Engineer: The target is the bacterial molybdopterin synthase sulfur carrier subunit: MKIKVKGYFTLRKAMDNKAVLEIEMKNASLGDVLKDLSNRFGEGFSDLIFDPKTKEVKNHILILVNGRHYIFLPKRLATELKEGDEVALFPQIAGG

The site of interest covers a face of its strands, nearby loops and the C-terminal tail. The starting antibody Fv is: VH: EVQLVQSGAEVKKPGASVKVSCKASGYTFTSYAIHWVRQAPGQGLEWIGGINPEDGYTIYRRKFQGRVTMTADTSTSTVYMELSSLRSEDTAVYYCARENHFLLDYWGQGTLVTVSS VL: DVQVTQSPSSLSASVGDRVTITCRSSQSVEYFFNFNPLSWYLHKPGKAPQLLIYEASNRASGVPDRFSGSGSGTDFTLTISSLQPEDFATYYCMQVYDELLTFGQGTKVEIK

Predicted complex (target, then binder):
Amino acid sequence: MKIKVKGYFTLRKAMDNKAVLEIEMKNASLGDVLKDLSNRFGEGFSDLIFDPKTKEVKNHILILVNGRHYIFLPKRLATELKEGDEVALFPQIAGG
Amino acid sequence: EVQLVQSGAEVKKPGASVKVSCKASGYTFTSYAIHWVRQAPGQGLEWIGGINPEDGYTIYRRKFQGRVTMTADTSTSTVYMELSSLRSEDTAVYYCARENHFLLDYWGQGTLVTVSS
Amino acid sequence: DVQVTQSPSSLSASVGDRVTITCRSSQSVEYFFNFNPLSWYLHKPGKAPQLLIYEASNRASGVPDRFSGSGSGTDFTLTISSLQPEDFATYYCMQVYDELLTFGQGTKVEIK
């Protein structure tokens, strides 16, 4: 399946300034997509998204799946994605 | 409960600097950006800039670039905004506000800065 | 630079009136599906601004049902369905574009 991912602000820079990234994965959760992005872009990306001790997504990071914040999805990061799903990643406005 | 408590009113002369503090409590200080917004008499709200307390990254509106400095002290959960080369048009109430996903959800009580000759 | 223009700049209304305020941005932002980082604030003299609406249409915690927001792209609306005495204030929209926050010039709602 193909997933569209768009990072904003500092996350766009950490994703090599790509406007939209298409990822092909066979069966993937939202968490699997974030792990794949971490492998692709390294610590410059993963340090923006994840707390290094807890491995949880940082509180100020907004992740939308088809426009809906992942925290309101029943399975949150374990949400299974489908063909054509859109994932948007936002840091704080005053990013770092 | 989330609170942002600002330092008291300041009276300054033109050409001076002012440093306003904003002490945060009731949440994880480094998890949210802090922005500064001012309102001059008879004017609307004007965004000045913001700071990420986690790493000290700052962004300023172009109009203030070179005159404003924002810093954060994680040991006291306090953000500072320093505005230099003050002019009479810098007379305003200055607010700090917490950013939560592209909105400003909690605001400080405001600090009146008066610049007069 | 993004320009954000509110209309009207001021209005007079009575308790119980329906009030509509518009916010227009000079530029649309590129966000995925239905995400509009536009917020509305209420501001009374001597008090801190108060968040009313975020993401164009979501009421903040504790905000009464009479407040509603709508719109997307460059055009947004705040509606107060039945104006109450505590609603006489200045209202601001705020847009995020390219890491910059821009407030509208404000709309003063006064008692008729």

Analyst: All structures and binding effects here come from computation, not measurement. Binder residues carry HC or LC for heavy or light chain, and unprefixed residues are the target's. Numbering is sequential along each chain.

Engineer: The start has no reliable pose, so the contacts of HC F102 in CDR-H3 are unknown. Should I worry that HC F102L might wreck binding?

Analyst: No, predicted binding improves greatly, and this variant becomes the incumbent, the design to beat. Leucine rests against F90 and I93, probably fitting this hydrophobic patch better than the bulkier ring.

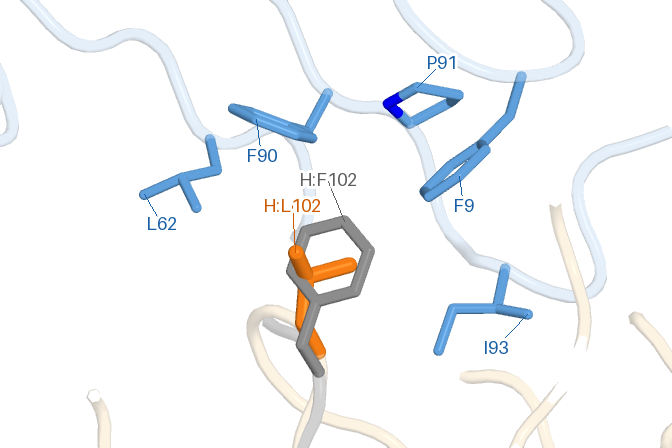
HC F102L, old side chain gray and new orange, with target residues including F90 and I93 in blue. Throughout, dashed lines are the polar contacts of just the one model drawn; the discussion ignores those that don't recur across predictions.

Engineer: HC D55 grazes G96. In CDR-L1, LC Y31 contacts Y8 and F90, and LC F33 contacts N66 and E86. Do HC D55N, LC Y31M and LC F33K together help?

Analyst: Yes, modelled binding improves, and all three carry forward. LC M31 lies against Y8, F9 and F90, its backbone hydrogen-bonding to Y8. LC K33 pairs backbones with G67, LC F32 gains packing, and HC N55 skims the tail, though LC E99 loses its salt bridge to K13. CDR-L1 may sit better, but no single change can be credited.

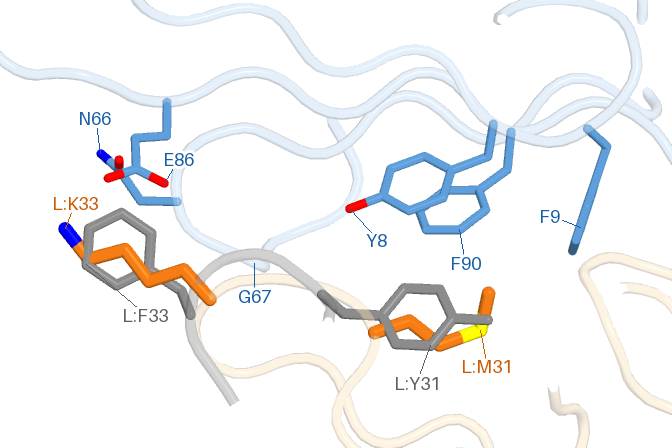
LC F33K and LC Y31M with Y8, F9, G67 and F90.

Engineer: LC F32 touches K6, L64, N66, G67 and E86 through A88. True or false: LC F32D changes binding very little.

Analyst: False; predicted binding deteriorates. Aspartate forms a salt bridge with K6 but sits near E86, and the G67 backbone bond disappears. Repulsion probably offsets the attraction.

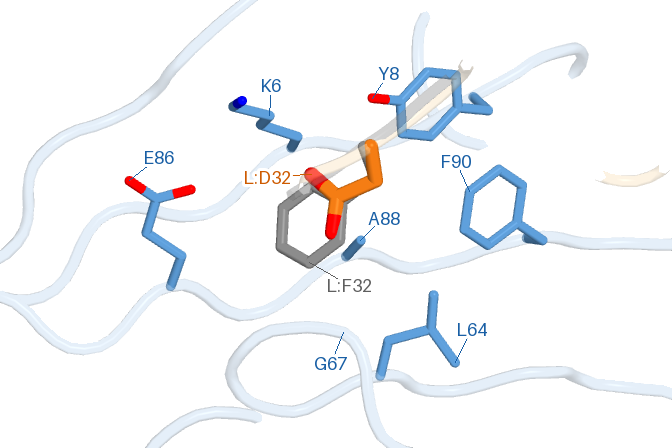
LC F32D with K6, E86 and A88.

Engineer: The HC S31 backbone hydrogen-bonds to H60. Would HC S31N bind weaker or stronger?

Analyst: Probably neither; the predictions are roughly equal, so serine stays. The bond persists, presumably because it needs no particular side chain.

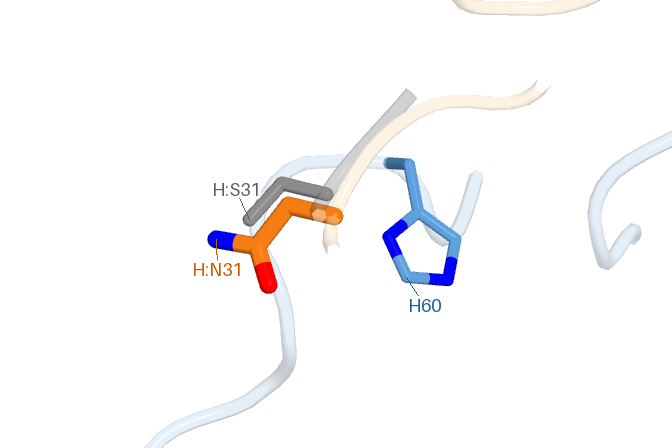
HC S31N with H60.

Engineer: HC A33 lies against Q92 and bonds to it through its backbone. Characterise HC A33D.

Analyst: Very unfavourable in the model. Aspartate hydrogen-bonds to Q92 and the backbones of I93 and A94, but these bonds may not repay the cost of stripping water from a charge.

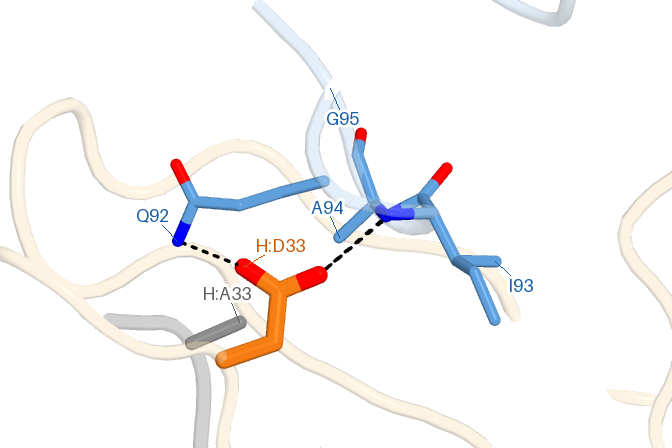
HC A33D with Q92, I93 and A94.

Engineer: LC F35 covers L62, L64 and F90. Does LC F35L favour or disfavour complex formation?

Analyst: It is predicted to disfavour it strongly. Leucine misses L62, while HC H101 loses L62, HC L102 loses F90, and the G67 bond goes. The ring seems to fill space that leucine cannot.

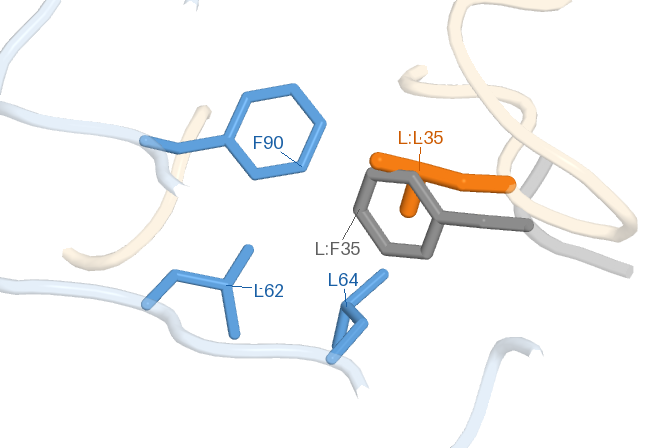
LC F35L with L62, L64 and F90.

Engineer: LC M31 contacts Y8, F9 and F90. Should LC M31D worry me?

Analyst: Yes, binding is predicted to worsen sharply. Aspartate merely brushes K6, and the Y8 and G67 bonds vanish. This aromatic patch probably needs a nonpolar partner.

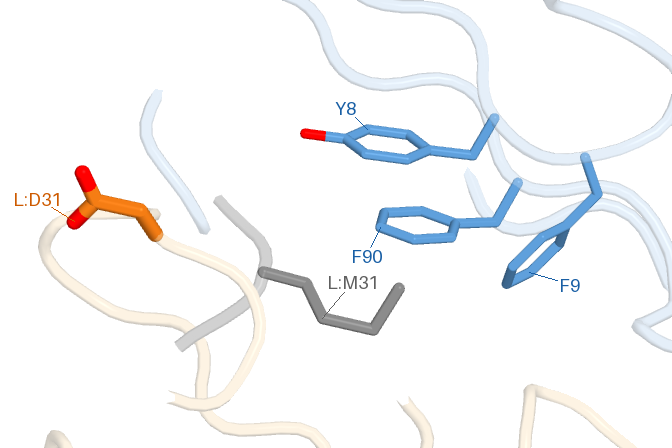
LC M31D with Y8, F9 and F90.

Engineer: HC Y57 in CDR-H2 lies along A94, G95 and G96. Does HC Y57I make the binder stick better?

Analyst: No, computed binding stays roughly where it was, and tyrosine remains. Isoleucine touches only G95, suggesting that the wider tail coverage adds little.

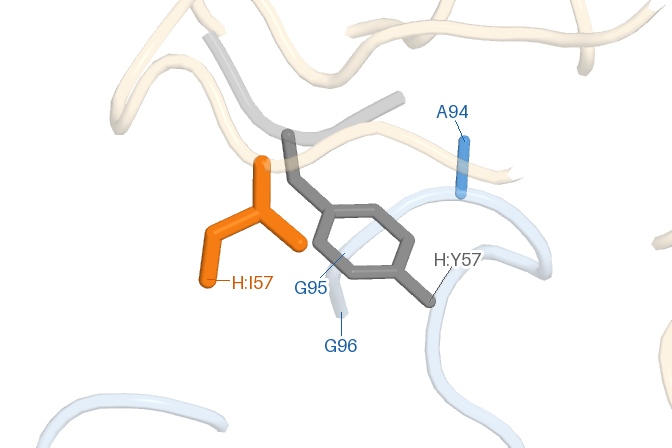
HC Y57I with A94, G95 and G96.

Engineer: HC H35 touches I93, LC F32 the patch around E86, and LC E99 touches F9. True or false: combining HC H35L, LC F32K and LC E99V matters little.

Analyst: False; predicted binding falls steeply. No dependable pose emerges, so contacts cannot explain which change matters.

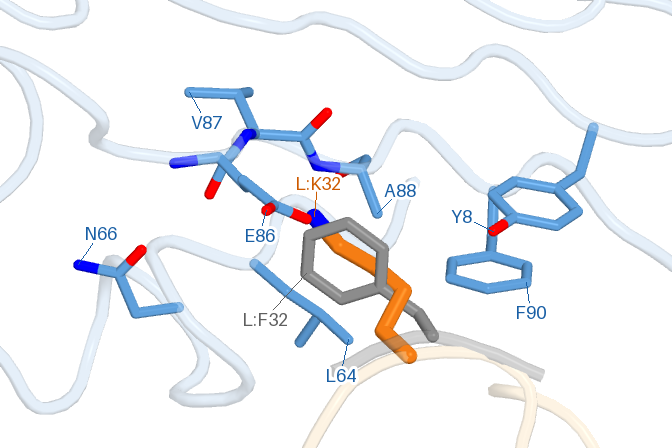
LC F32K overlaid on the incumbent's pose, with L64, E86 and A88.

Engineer: HC E99 contacts Q92 and bonds to the I93 backbone, while LC M31 and LC F32 cover the strands. Weaker or stronger with HC E99F, LC M31V and LC F32R?

Analyst: Much weaker, by prediction, with no trustworthy placement. Tail and strand contacts could both suffer, but the effects cannot be separated.

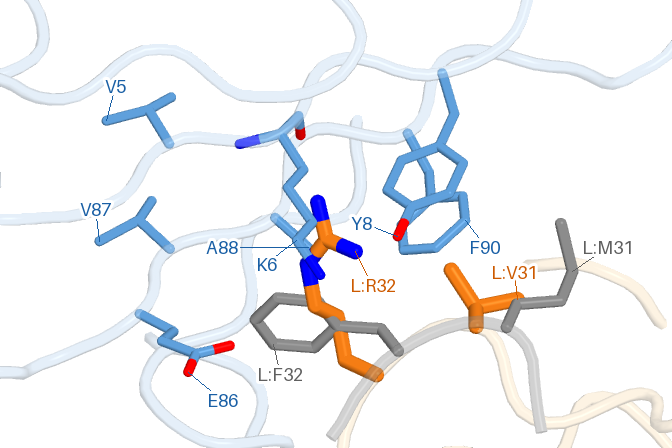
LC F32R and LC M31V overlaid on the incumbent's pose, with K6, Y8, E86 and F90.

Engineer: HC N55 skims the tail, LC F35 covers L62, L64 and F90, and LC E99 meets F9. Characterise HC N55S with LC F35I and LC E99F.

Analyst: Modelled binding suffers badly, and the pose is uncertain. Losing the ring may contribute, as with LC F35L, though this variant doesn't isolate it.

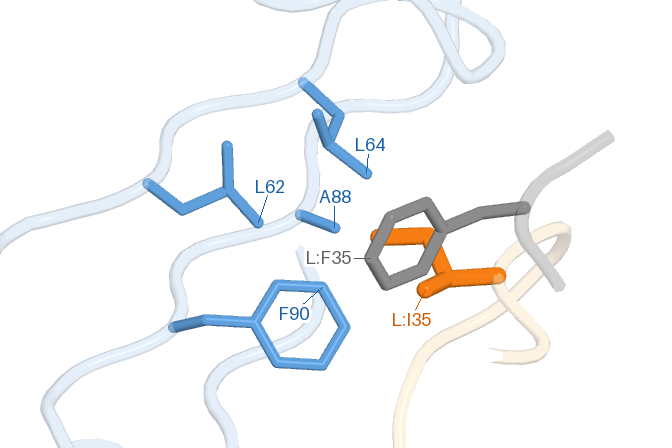
LC F35I overlaid on the incumbent's pose, with L62, L64 and F90.

Engineer: HC S31 bonds to H60, HC I51 grazes A94, and LC E99 meets F9. Do HC S31N, HC I51T and LC E99W favour the complex?

Analyst: They strongly disfavour it in the prediction, leaving no settled pose. HC S31N was neutral alone, so suspicion falls on the others.

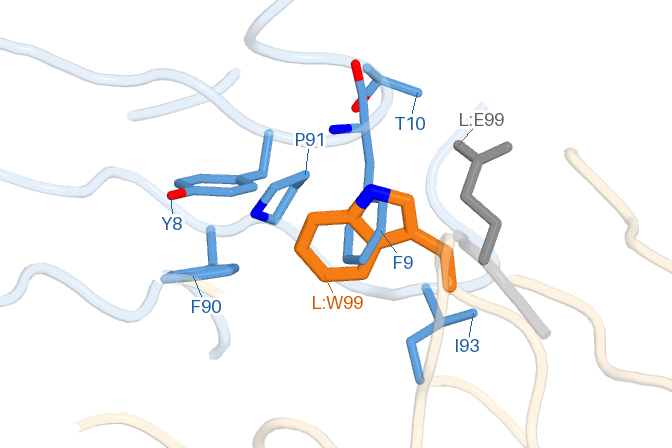
LC E99W overlaid on the incumbent's pose, with F9, T10 and P91.

Engineer: Might LC E99F alone, at that F9 contact in CDR-L3, wreck binding?

Analyst: Yes, binding is predicted to be far worse. Phenylalanine keeps F9 and reaches Q92 and A94, but HC H35 loses I93, HC Y57 loses A94, and the G67 bond breaks. Its bulk may displace the target.

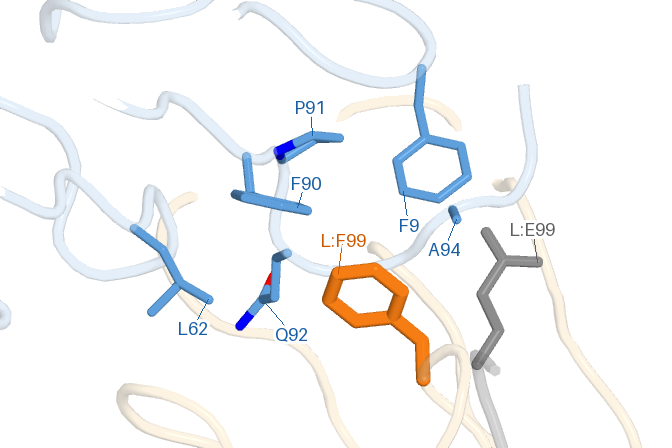
LC E99F, with the incumbent overlaid on the new pose, near F9, Q92 and A94.

Engineer: LC K33 pairs backbones with G67. Does LC K33E improve binding?

Analyst: No, predicted binding worsens. The bond is lost and glutamate sits near E86, so like charges probably push the loop away.

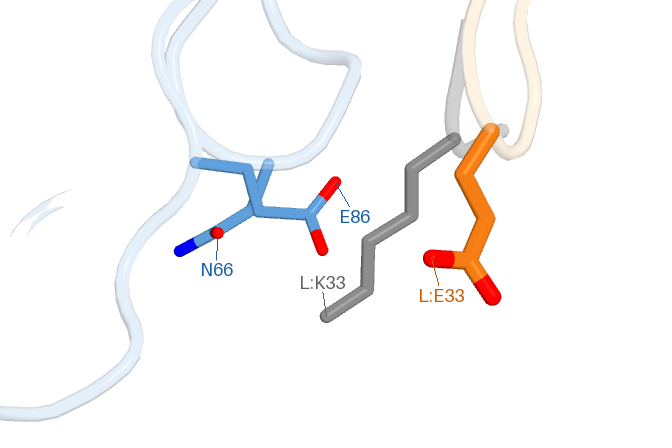
LC K33E with N66 and E86.

Engineer: HC N55 brushes the tail, while LC K33 and LC N34 bond to the backbones of G67 and N66 respectively. True or false: HC N55D, LC K33P and LC N34G together change little.

Analyst: False; computed binding deteriorates greatly, without a reliable pose. Proline lacks a backbone NH and glycine adds flexibility, which could unsettle CDR-L1, but the cause is unresolved.

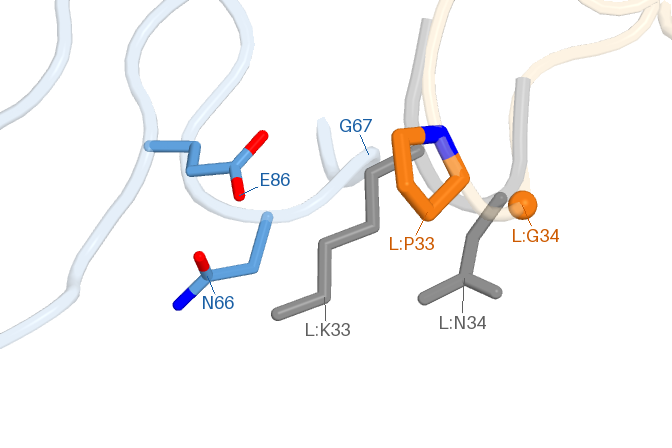
LC K33P and LC N34G overlaid on the incumbent's pose, with N66, G67 and E86.

Engineer: HC E99 in CDR-H3 holds Q92 and I93. Would HC E99F alone bind weaker or stronger?

Analyst: Far weaker, the model suggests. Phenylalanine finds no lasting contact, and the bonds from HC N52 to G95 and HC H101 to N59 disappear. Glutamate likely anchors the tail by accepting a backbone hydrogen bond.

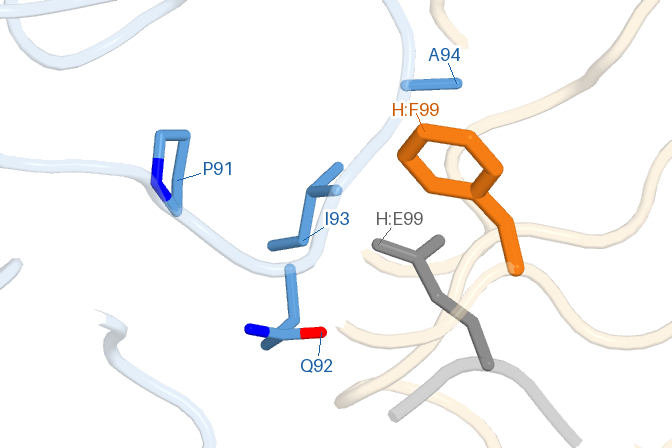
HC E99F with Q92, I93 and A94.

Engineer: LC F32 spreads over K6, L64, N66, G67 and E86 through A88. Characterise LC F32A.

Analyst: Favourable: predicted binding improves, making this the incumbent. Alanine hardly touches the target and HC H35 loses I93, but LC K33 now nestles against N66 and E86, its backbone bonding to E86. A small, uncharged residue may let the loop settle without the repulsion aspartate brings.

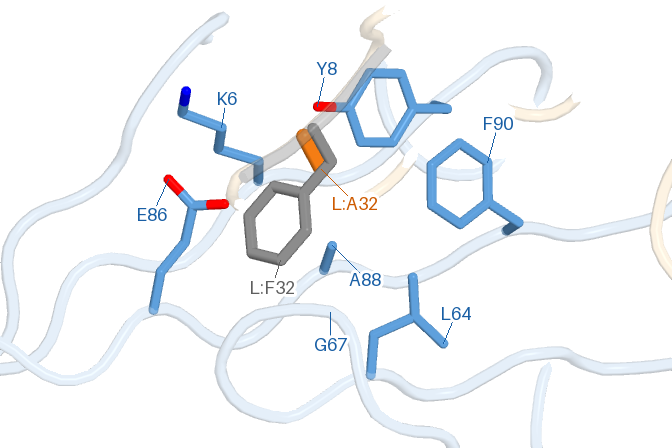
LC F32A with Y8, E86, A88 and F90.

Engineer: LC F35 still covers L62, L64 and F90. In this incumbent, does LC F35L favour or disfavour the complex?

Analyst: It strongly disfavours it in the model, so phenylalanine stays. Leucine again misses L62, and HC L102 reaching that residue apparently cannot compensate.

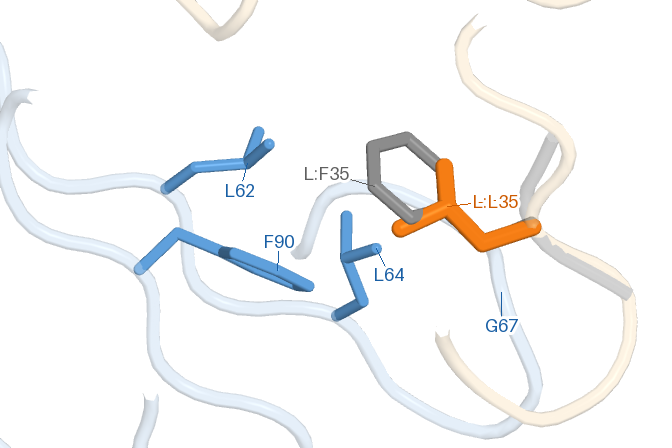
LC F35L with L62, L64, G67 and F90.

Engineer: Which design is best overall?

Analyst: The one carrying HC D55N, HC F102L, LC Y31M, LC F32A and LC F33K, predicted to bind far better than the start: VH: EVQLVQSGAEVKKPGASVKVSCKASGYTFTSYAIHWVRQAPGQGLEWIGGINPENGYTIYRRKFQGRVTMTADTSTSTVYMELSSLRSEDTAVYYCARENHLLLDYWGQGTLVTVSS VL: DVQVTQSPSSLSASVGDRVTITCRSSQSVEMAKNFNPLSWYLHKPGKAPQLLIYEASNRASGVPDRFSGSGSGTDFTLTISSLQPEDFATYYCMQVYDELLTFGQGTKVEIK

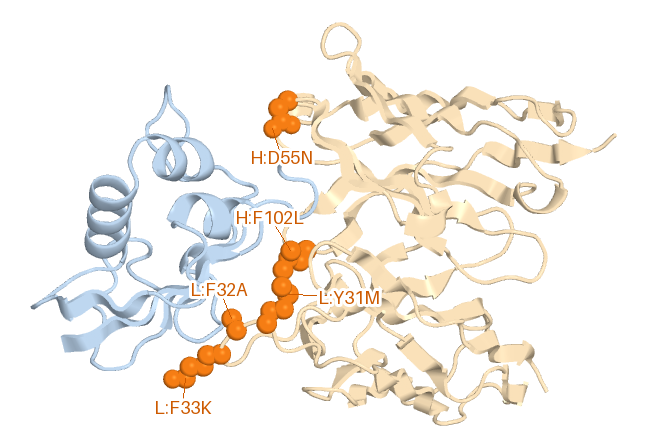
The final complex, target pale blue and binder pale orange, with side chains that differ from the start as orange spheres.

Engineer: What does this target want from a binder?

Analyst: The predictions favour nonpolar cover around F90: leucine at HC 102, methionine at LC 31 and an aromatic ring at LC 35. They favour glutamate at HC 99 to bond with the tail's backbone, small neutral residues at HC 33 and LC 32, and lysine over glutamate at LC 33, whose backbone pairs with G67. HC 31 and HC 57 look more tolerant.

They argue against acids near E86 or the aromatic patch, and against bulky rings at HC 99, HC 102 or LC 99. Extra contacts at one position seem to matter less than keeping the neighbouring loops seated.